Scientist: The target is an MPN domain-containing protein from Gammaproteobacteria, with this sequence: MIIEIAENPGVYRVLSETVSADEILEAAREIMDSRFAKGACFNNPDVGRHYFKHKLGDKPHEVFAVVFLDSQHRMVAYEELFRGSLTAAQVHVREIAKRALFHNAAALILAHNHPSGCCTPSESDISTTMKIRDAMEMFSVKVIDHFVVGKVCYSMTENCDI

The starting minibinder is: SQAEARRLIDRWLRLFGRVDPIEAKIEKVLAKIAAIRRRTAPGDPGAEREIAKLRREEQKLVNQAQPIMDEQWDVIDQYKALKARERAAQ

Predicted structure:
Amino acid sequence: MIIEIAENPGVYRVLSETVSADEILEAAREIMDSRFAKGACFNNPDVGRHYFKHKLGDKPHEVFAVVFLDSQHRMVAYEELFRGSLTAAQVHVREIAKRALFHNAAALILAHNHPSGCCTPSESDISTTMKIRDAMEMFSVKVIDHFVVGKVCYSMTENCDI
Amino acid sequence: SQAEARRLIDRWLRLFGRVDPIEAKIEKVLAKIAAIRRRTAPGDPGAEREIAKLRREEQKLVNQAQPIMDEQWDVIDQYKALKARERAAQ
Repeated sequence: MIIEIAENPGVYRVLSETVSADEILEAAREIMDSRFAKGACFNNPDVGRHYFKHKLGDKPHEVFAVVFLDSQHRMVAYEELFRGSLTAAQVHVREIAKRALFHNAAALILAHNHPSGCCTPSESDISTTMKIRDAMEMFSVKVIDHFVVGKVCYSMTENCDI
Repeated sequence: SQAEARRLIDRWLRLFGRVDPIEAKIEKVLAKIAAIRRRTAPGDPGAEREIAKLRREEQKLVNQAQPIMDEQWDVIDQYKALKARERAAQ
């Protein structure tokens, strides 16, 4: 079991003689969530890559997630979206628009995982991302990137896909 | 103009009111399919027939939503064209 020491924030104690890999991954995810709640910025692709690798990297099924950012690129919210229909890409555009307006977001970072480990975006993934960006532009909400999380974490922005 | 852009944004927003109820129905159909799969053995012929009926209902709802979603894409395209014309006029 891994806990944060109340007297020394940012310092953690291991209370058991051993920890499982799942315990380590969960603690890392909680540490990352805490740091972003304290105003850390998504100011380069490596920050987003590291964040989403830990949030989605070990999911056994496909999850689509969004980080909603304020005007200074600090996280306002993290949400995993329900995959409601066989036209999930179009559902994602509408749902993302609704959540961005709800959070009064200035920017978004998108991510989804491929349980296979393949990090290559499909043509549908790229097309959907462009549609989300085009819809959000009407509200001055910038789509910063879309990460595909597999064995590694692929950035569509770095690879000029968007 | 700013008035034209606002009309396009307002139209896009109003189309949510038409699509959202259809999507809610699709979500209910998918939930029914998931419930059947949880309570039956894989390959159960009765369950598969029921799921096939629900898949057809899903497709009918998707077909109803598609023209509305196509209209939303057309609004986005019109918005992009409007902004391009305004930039060229400056």

Colleague: All structures and binding effects discussed here are computed predictions, not measurements.

Scientist: What does E23P/E58R/Y79F do to the binder?

Colleague: Predicted binding is reduced. Originally, E23 pairs with target R94, E58 grazes target S85, and Y79 rests on target M138. The variant has no reliable pose. Proline may disrupt the first helix while removing a salt bridge, but the three effects cannot be separated.

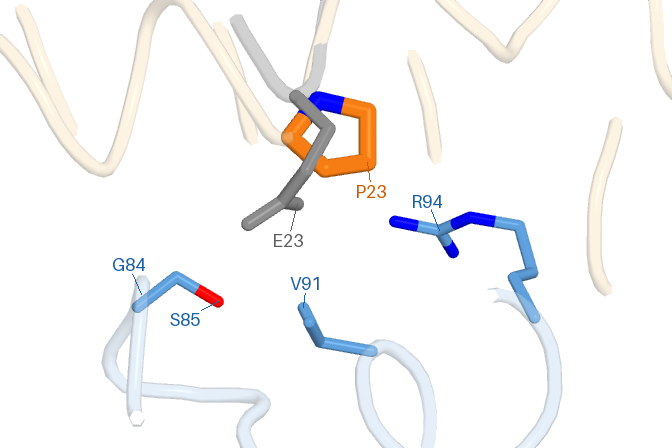
E23P near target V91 and R94, overlaid on the earlier pose, with the old side chain gray, the new one orange and target residues blue. Only one of the repeated predictions is pictured each time, with dashes for its possible hydrogen bonds; the text follows the consensus of the predictions, so the two can differ.

Scientist: And D20E/R55K?

Colleague: It ranks lower, and its placement is uncertain. Binder D20 forms a salt bridge with target K98, while R55 has no stable contact. Glutamate keeps the charge, so its extra length may be the problem.

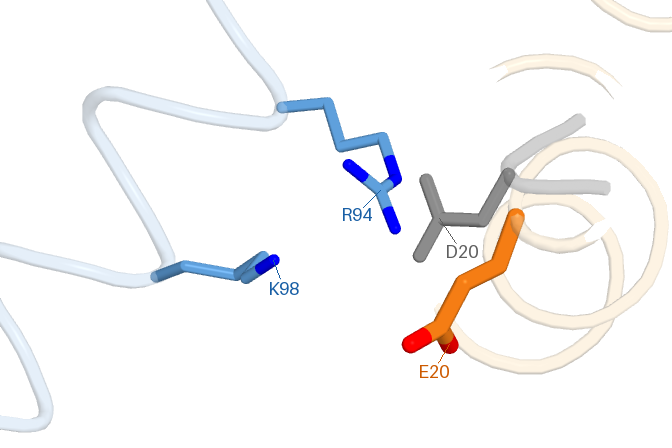
D20E beside target R94 and K98.

Scientist: What about W12F/M69L?

Colleague: The modelled interface improves greatly, making this the incumbent. Like the tryptophan, F12 sits against target A97, M138 and F139. L69 keeps the contact with target Q90 and adds L86. Binder I76 and D77 also gain contacts with target K131, and Y79 with target E137. The more compact side chains may let both helices settle closer.

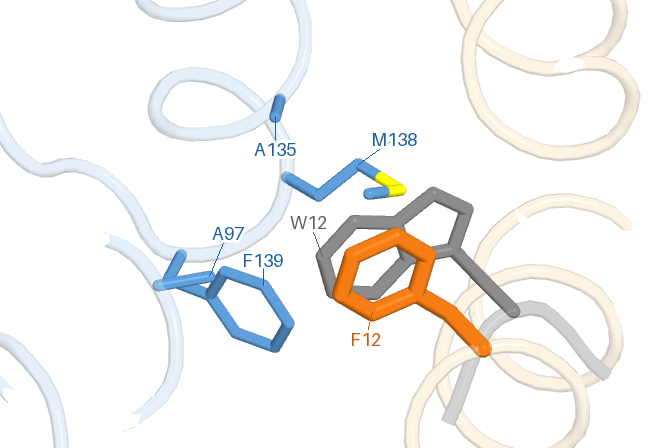
W12F among target A97, M138 and F139.

Scientist: How does I9R/I76M/Y79F compare?

Colleague: It is a much poorer predicted binder. I9 touches target M138 and F139, whereas arginine retains only F139. I76 spans target K131, D134 and A135, whereas methionine retains only A135. F79 keeps the tyrosine's contacts, so I suspect the lost packing at 9 and 76.

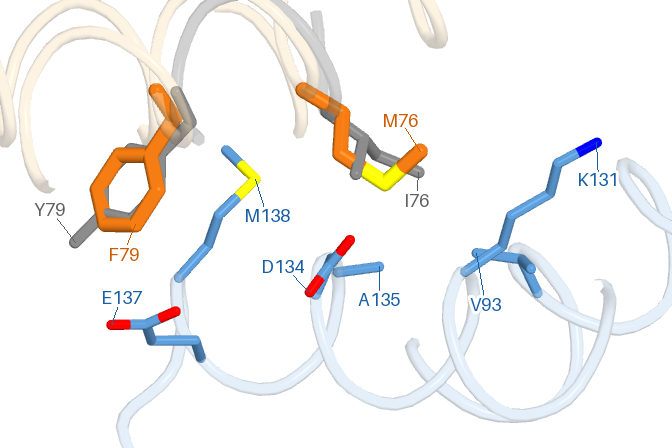
I76M and Y79F with target K131, D134, A135, E137 and M138.

Scientist: Suppose the incumbent gets F16Q/I76A.

Colleague: Predicted binding falls sharply, with no dependable pose. F16 lies against target R94 and K98, whose long aliphatic stems suit a nonpolar neighbour. Glutamine is polar, and alanine shortens I76, so both helices probably lose hydrophobic packing.

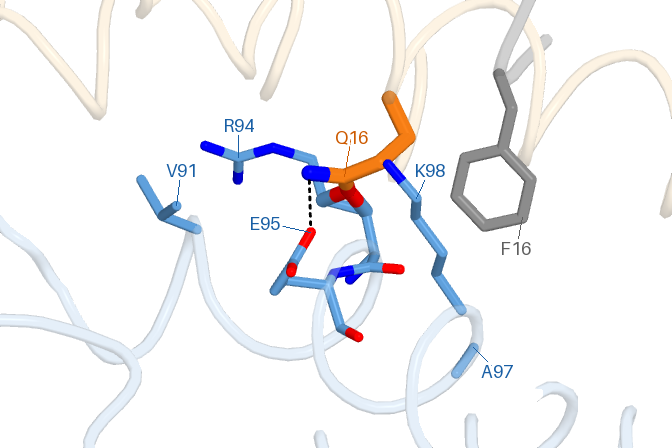
F16Q near target R94, A97 and K98.

Scientist: What happens with D20N/D70N/Q72S?

Colleague: It ranks far lower and cannot be placed with confidence. In the incumbent, D20 pairs with target R94 and K98, D70 hydrogen-bonds to target Q90, and Q72 leans on R94. Removing two charges and shortening a side chain may together be too much.

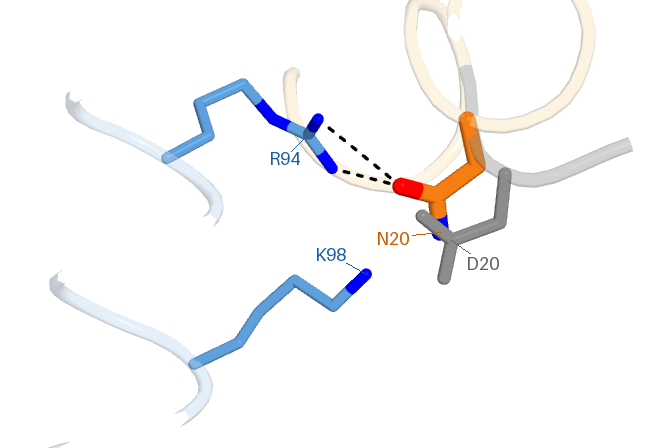
D20N with target R94 and K98.

Scientist: And I26W/K83Q?

Colleague: The modelled interface deteriorates badly, leaving no trustworthy pose. Binder I26 touches L86 in a target loop, while K83 has no lasting contact. Tryptophan may be too bulky beside that loop.

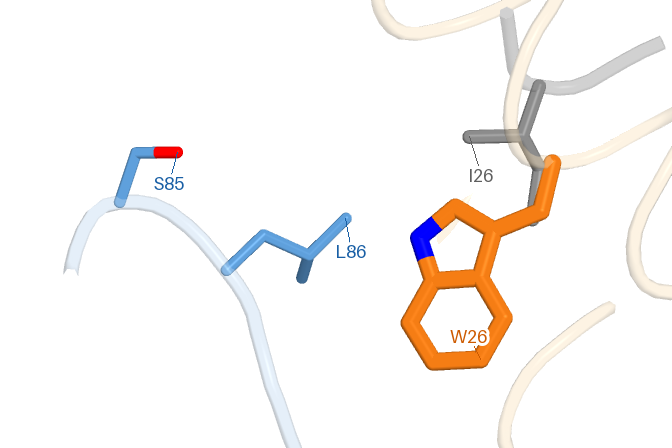
I26W beside target S85 and L86.

Scientist: How does V19I/E23D fare?

Colleague: It is predicted to bind much more weakly. Both positions keep their contacts with target R94, but D23 lies near target E95, where like charges could repel. Binder Q66 and D70 lose their hydrogen bonds to target Q90, and F12 loses target A97, suggesting a wider shift.

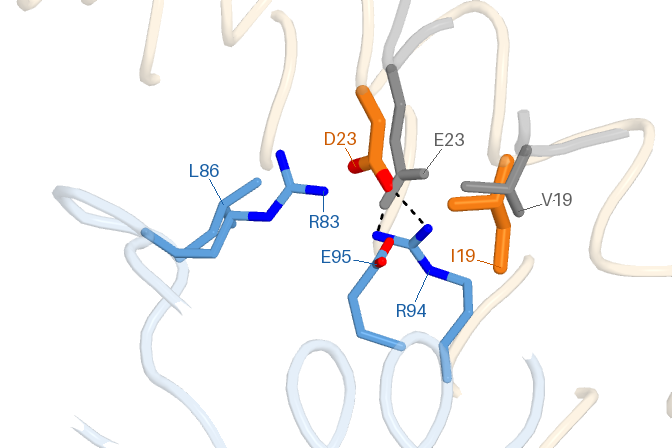
E23D and V19I near target R94 and E95.

Scientist: What about I9V/F12Y/Q72P?

Colleague: It ranks far lower, without a credible pose. I9 and F12 cover target M138 and F139; valine offers less surface, and tyrosine brings a hydroxyl to this nonpolar patch. Proline replaces a contact with target R94 and could distort the second helix. Any of these might contribute.

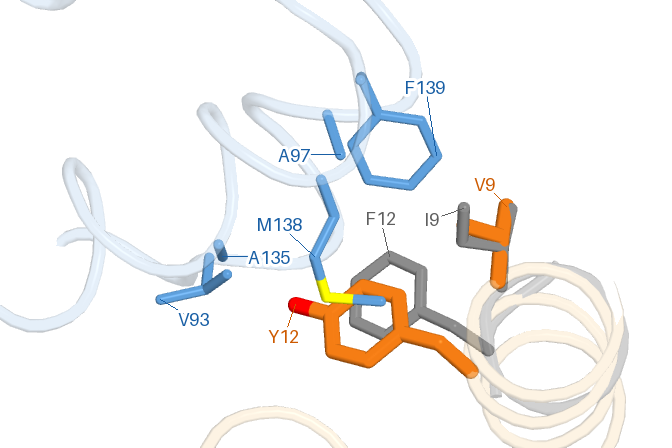
F12Y and I9V with target A97, M138 and F139.

Scientist: And I26D/W73N?

Colleague: Predicted binding is reduced. W73 covers target A89, Q90, V93 and K131, but asparagine only brushes K131. D26 likewise only skims target S85 and L86, where isoleucine rests against L86. Small polar side chains seem unable to supply this packing.

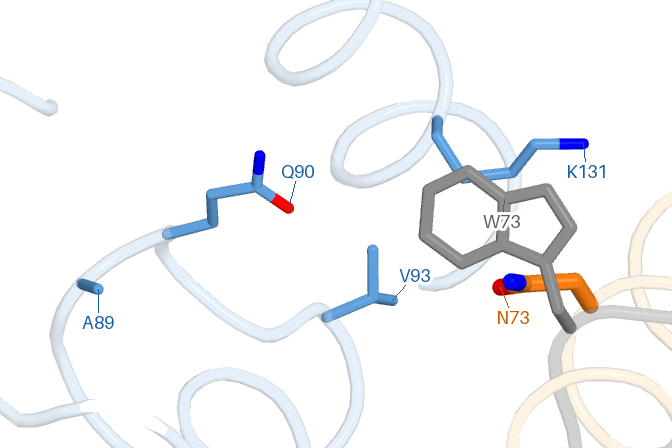
W73N with target A89, Q90, V93 and K131.

Scientist: What does R49A/Q72E/W73F give?

Colleague: A better predicted binder, which becomes the incumbent. E72 stays against target R94 and adds a salt bridge to it. F73 keeps all the tryptophan's partners, and position 49 has no regular contact either way. Although binder Y79 loses target E137, the new charge pair plausibly explains the gain; it is not tested alone.

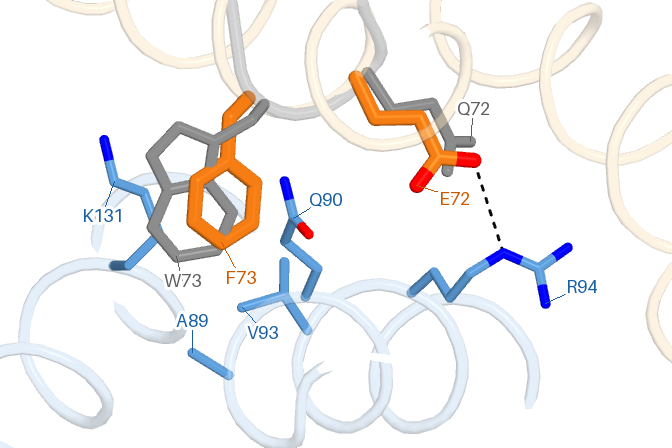
W73F and Q72E with target Q90, V93, R94 and K131.

Scientist: What if F16K/F73N follows?

Colleague: The modelled interface deteriorates severely, and the pose becomes unreliable. Lysine would put a positive charge beside target R94 and K98, while asparagine removes the ring covering target Q90, V93 and K131. Both changes probably cost packing.

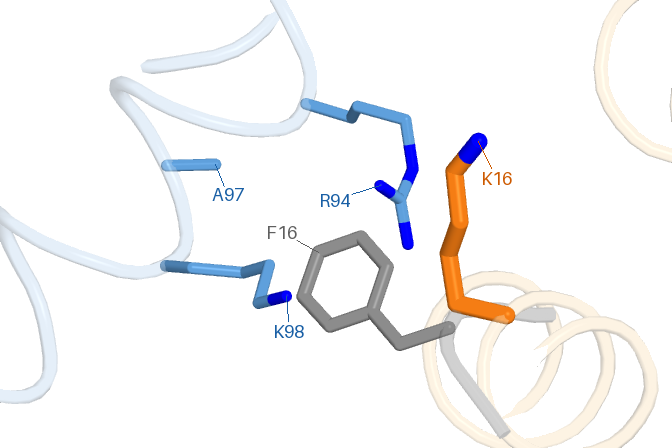
F16K near target R94 and K98, overlaid on the earlier pose.

Scientist: How about D20E/K80R?

Colleague: It ranks lower. D20 bridges target R94 and K98, but glutamate pairs only with K98. R80 keeps the salt bridge to target D134 but loses the lysine's packing there. Longer side chains apparently fit less well despite their matching charges.

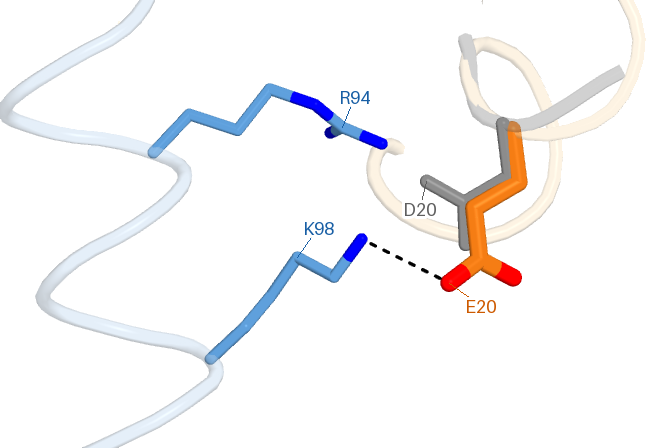
D20E with target R94 and K98.

Scientist: And R6Q/E23L?

Colleague: Predicted binding is improved, so this is the new incumbent. Position 6 has no consistent contact before or after. E23 pairs with target R94 but also sits near target E95; leucine packs against R94 without that repulsion, which may explain the gain. The contacts are mixed, though: binder D20 now lies near E95, and contacts with target S85, L86 and A97 are lost.

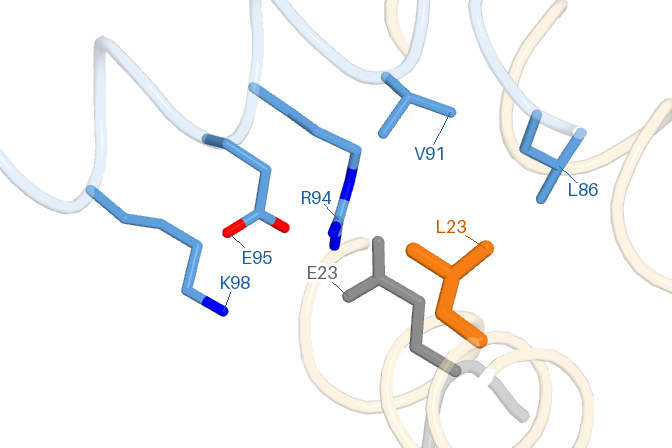
E23L near target L86, R94 and E95.

Scientist: What does F16L/D20N do?

Colleague: Predicted binding is essentially unchanged, and the incumbent stays. L16 keeps the packing and backbone hydrogen bond with target R94 but loses K98. N20 trades salt bridges for hydrogen bonds to both and avoids the like charge at target E95. Binder F12 regains target A97. These effects may cancel, so charge at 20 seems dispensable in this setting.

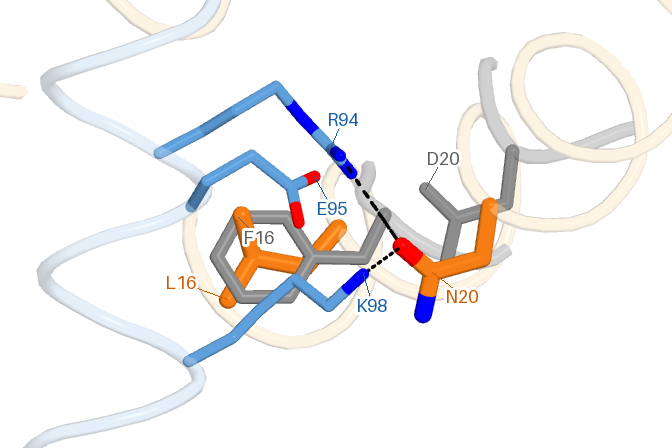
D20N and F16L with target R94, E95 and K98.

Scientist: And D20S/E72Q?

Colleague: It is predicted to bind far more weakly, with no convincing pose. Both of the binder's salt bridges to target R94 are removed, along with the one to K98. Serine may also be too short to substitute hydrogen bonds as asparagine does.

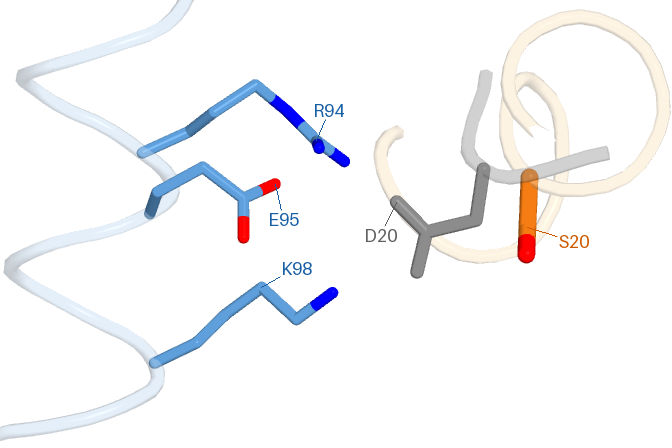
D20S near target R94, E95 and K98, overlaid on the earlier pose.

Scientist: What about F16A/K80A?

Colleague: It ranks far lower. A16 only grazes target R94, and A80 loses the salt bridge to target D134. Binder E72 stops packing against R94, and D77 now lies near the like charge of D134. Alanine seems too small to replace these interactions.

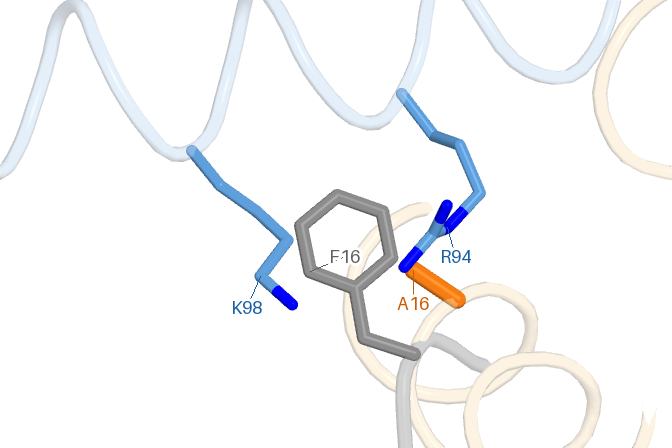
F16A beside target R94 and K98.

Scientist: Which design is best overall?

Colleague: The incumbent carrying R6Q/W12F/E23L/R49A/M69L/Q72E/W73F. It ranks far above the start and has a confidently predicted interface: SQAEAQRLIDRFLRLFGRVDPILAKIEKVLAKIAAIRRRTAPGDPGAEAEIAKLRREEQKLVNQAQPILDEEFDVIDQYKALKARERAAQ

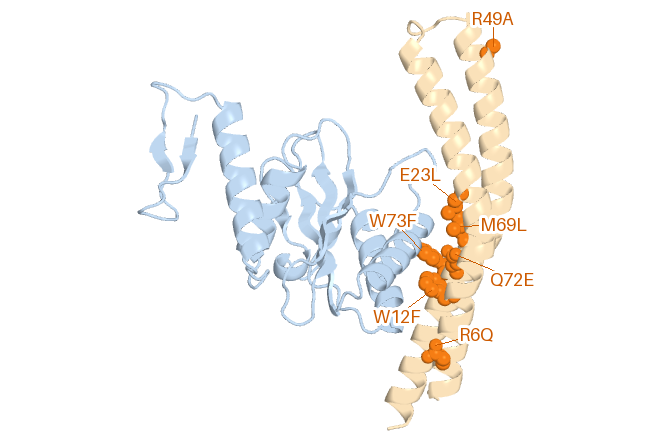
The final complex, with the target pale blue, the binder pale orange and side chains that differ from the start as orange spheres.

Scientist: So what does this target want from a binder?

Colleague: The predictions favor fitted hydrophobic packing bordered by complementary charges. Binder I9, F12, L13 and Y79 cover the patch at target M138 and F139. F73 spans target Q90, V93 and K131, I76 reaches target A135, and I26 meets target L86. Phenylalanine suffices at both 12 and 73.

Target R94 is the hub, with nonpolar binder side chains at 16, 19 and 23, glutamate at 72, and aspartate at 20, which also reaches target K98. Leucine at 16 and asparagine at 20 are tolerated together. Binder Q66, L69 and D70 surround target Q90, while D77 and K80 pair with target K131 and D134 respectively.

The predictions argue against helical prolines, small or polar replacements at 16 and 73, shrinking I76, tryptophan or aspartate at 26, lengthening D20, and acid at 23 near target E95. Since every variant combines replacements, these preferences for individual positions remain inferences.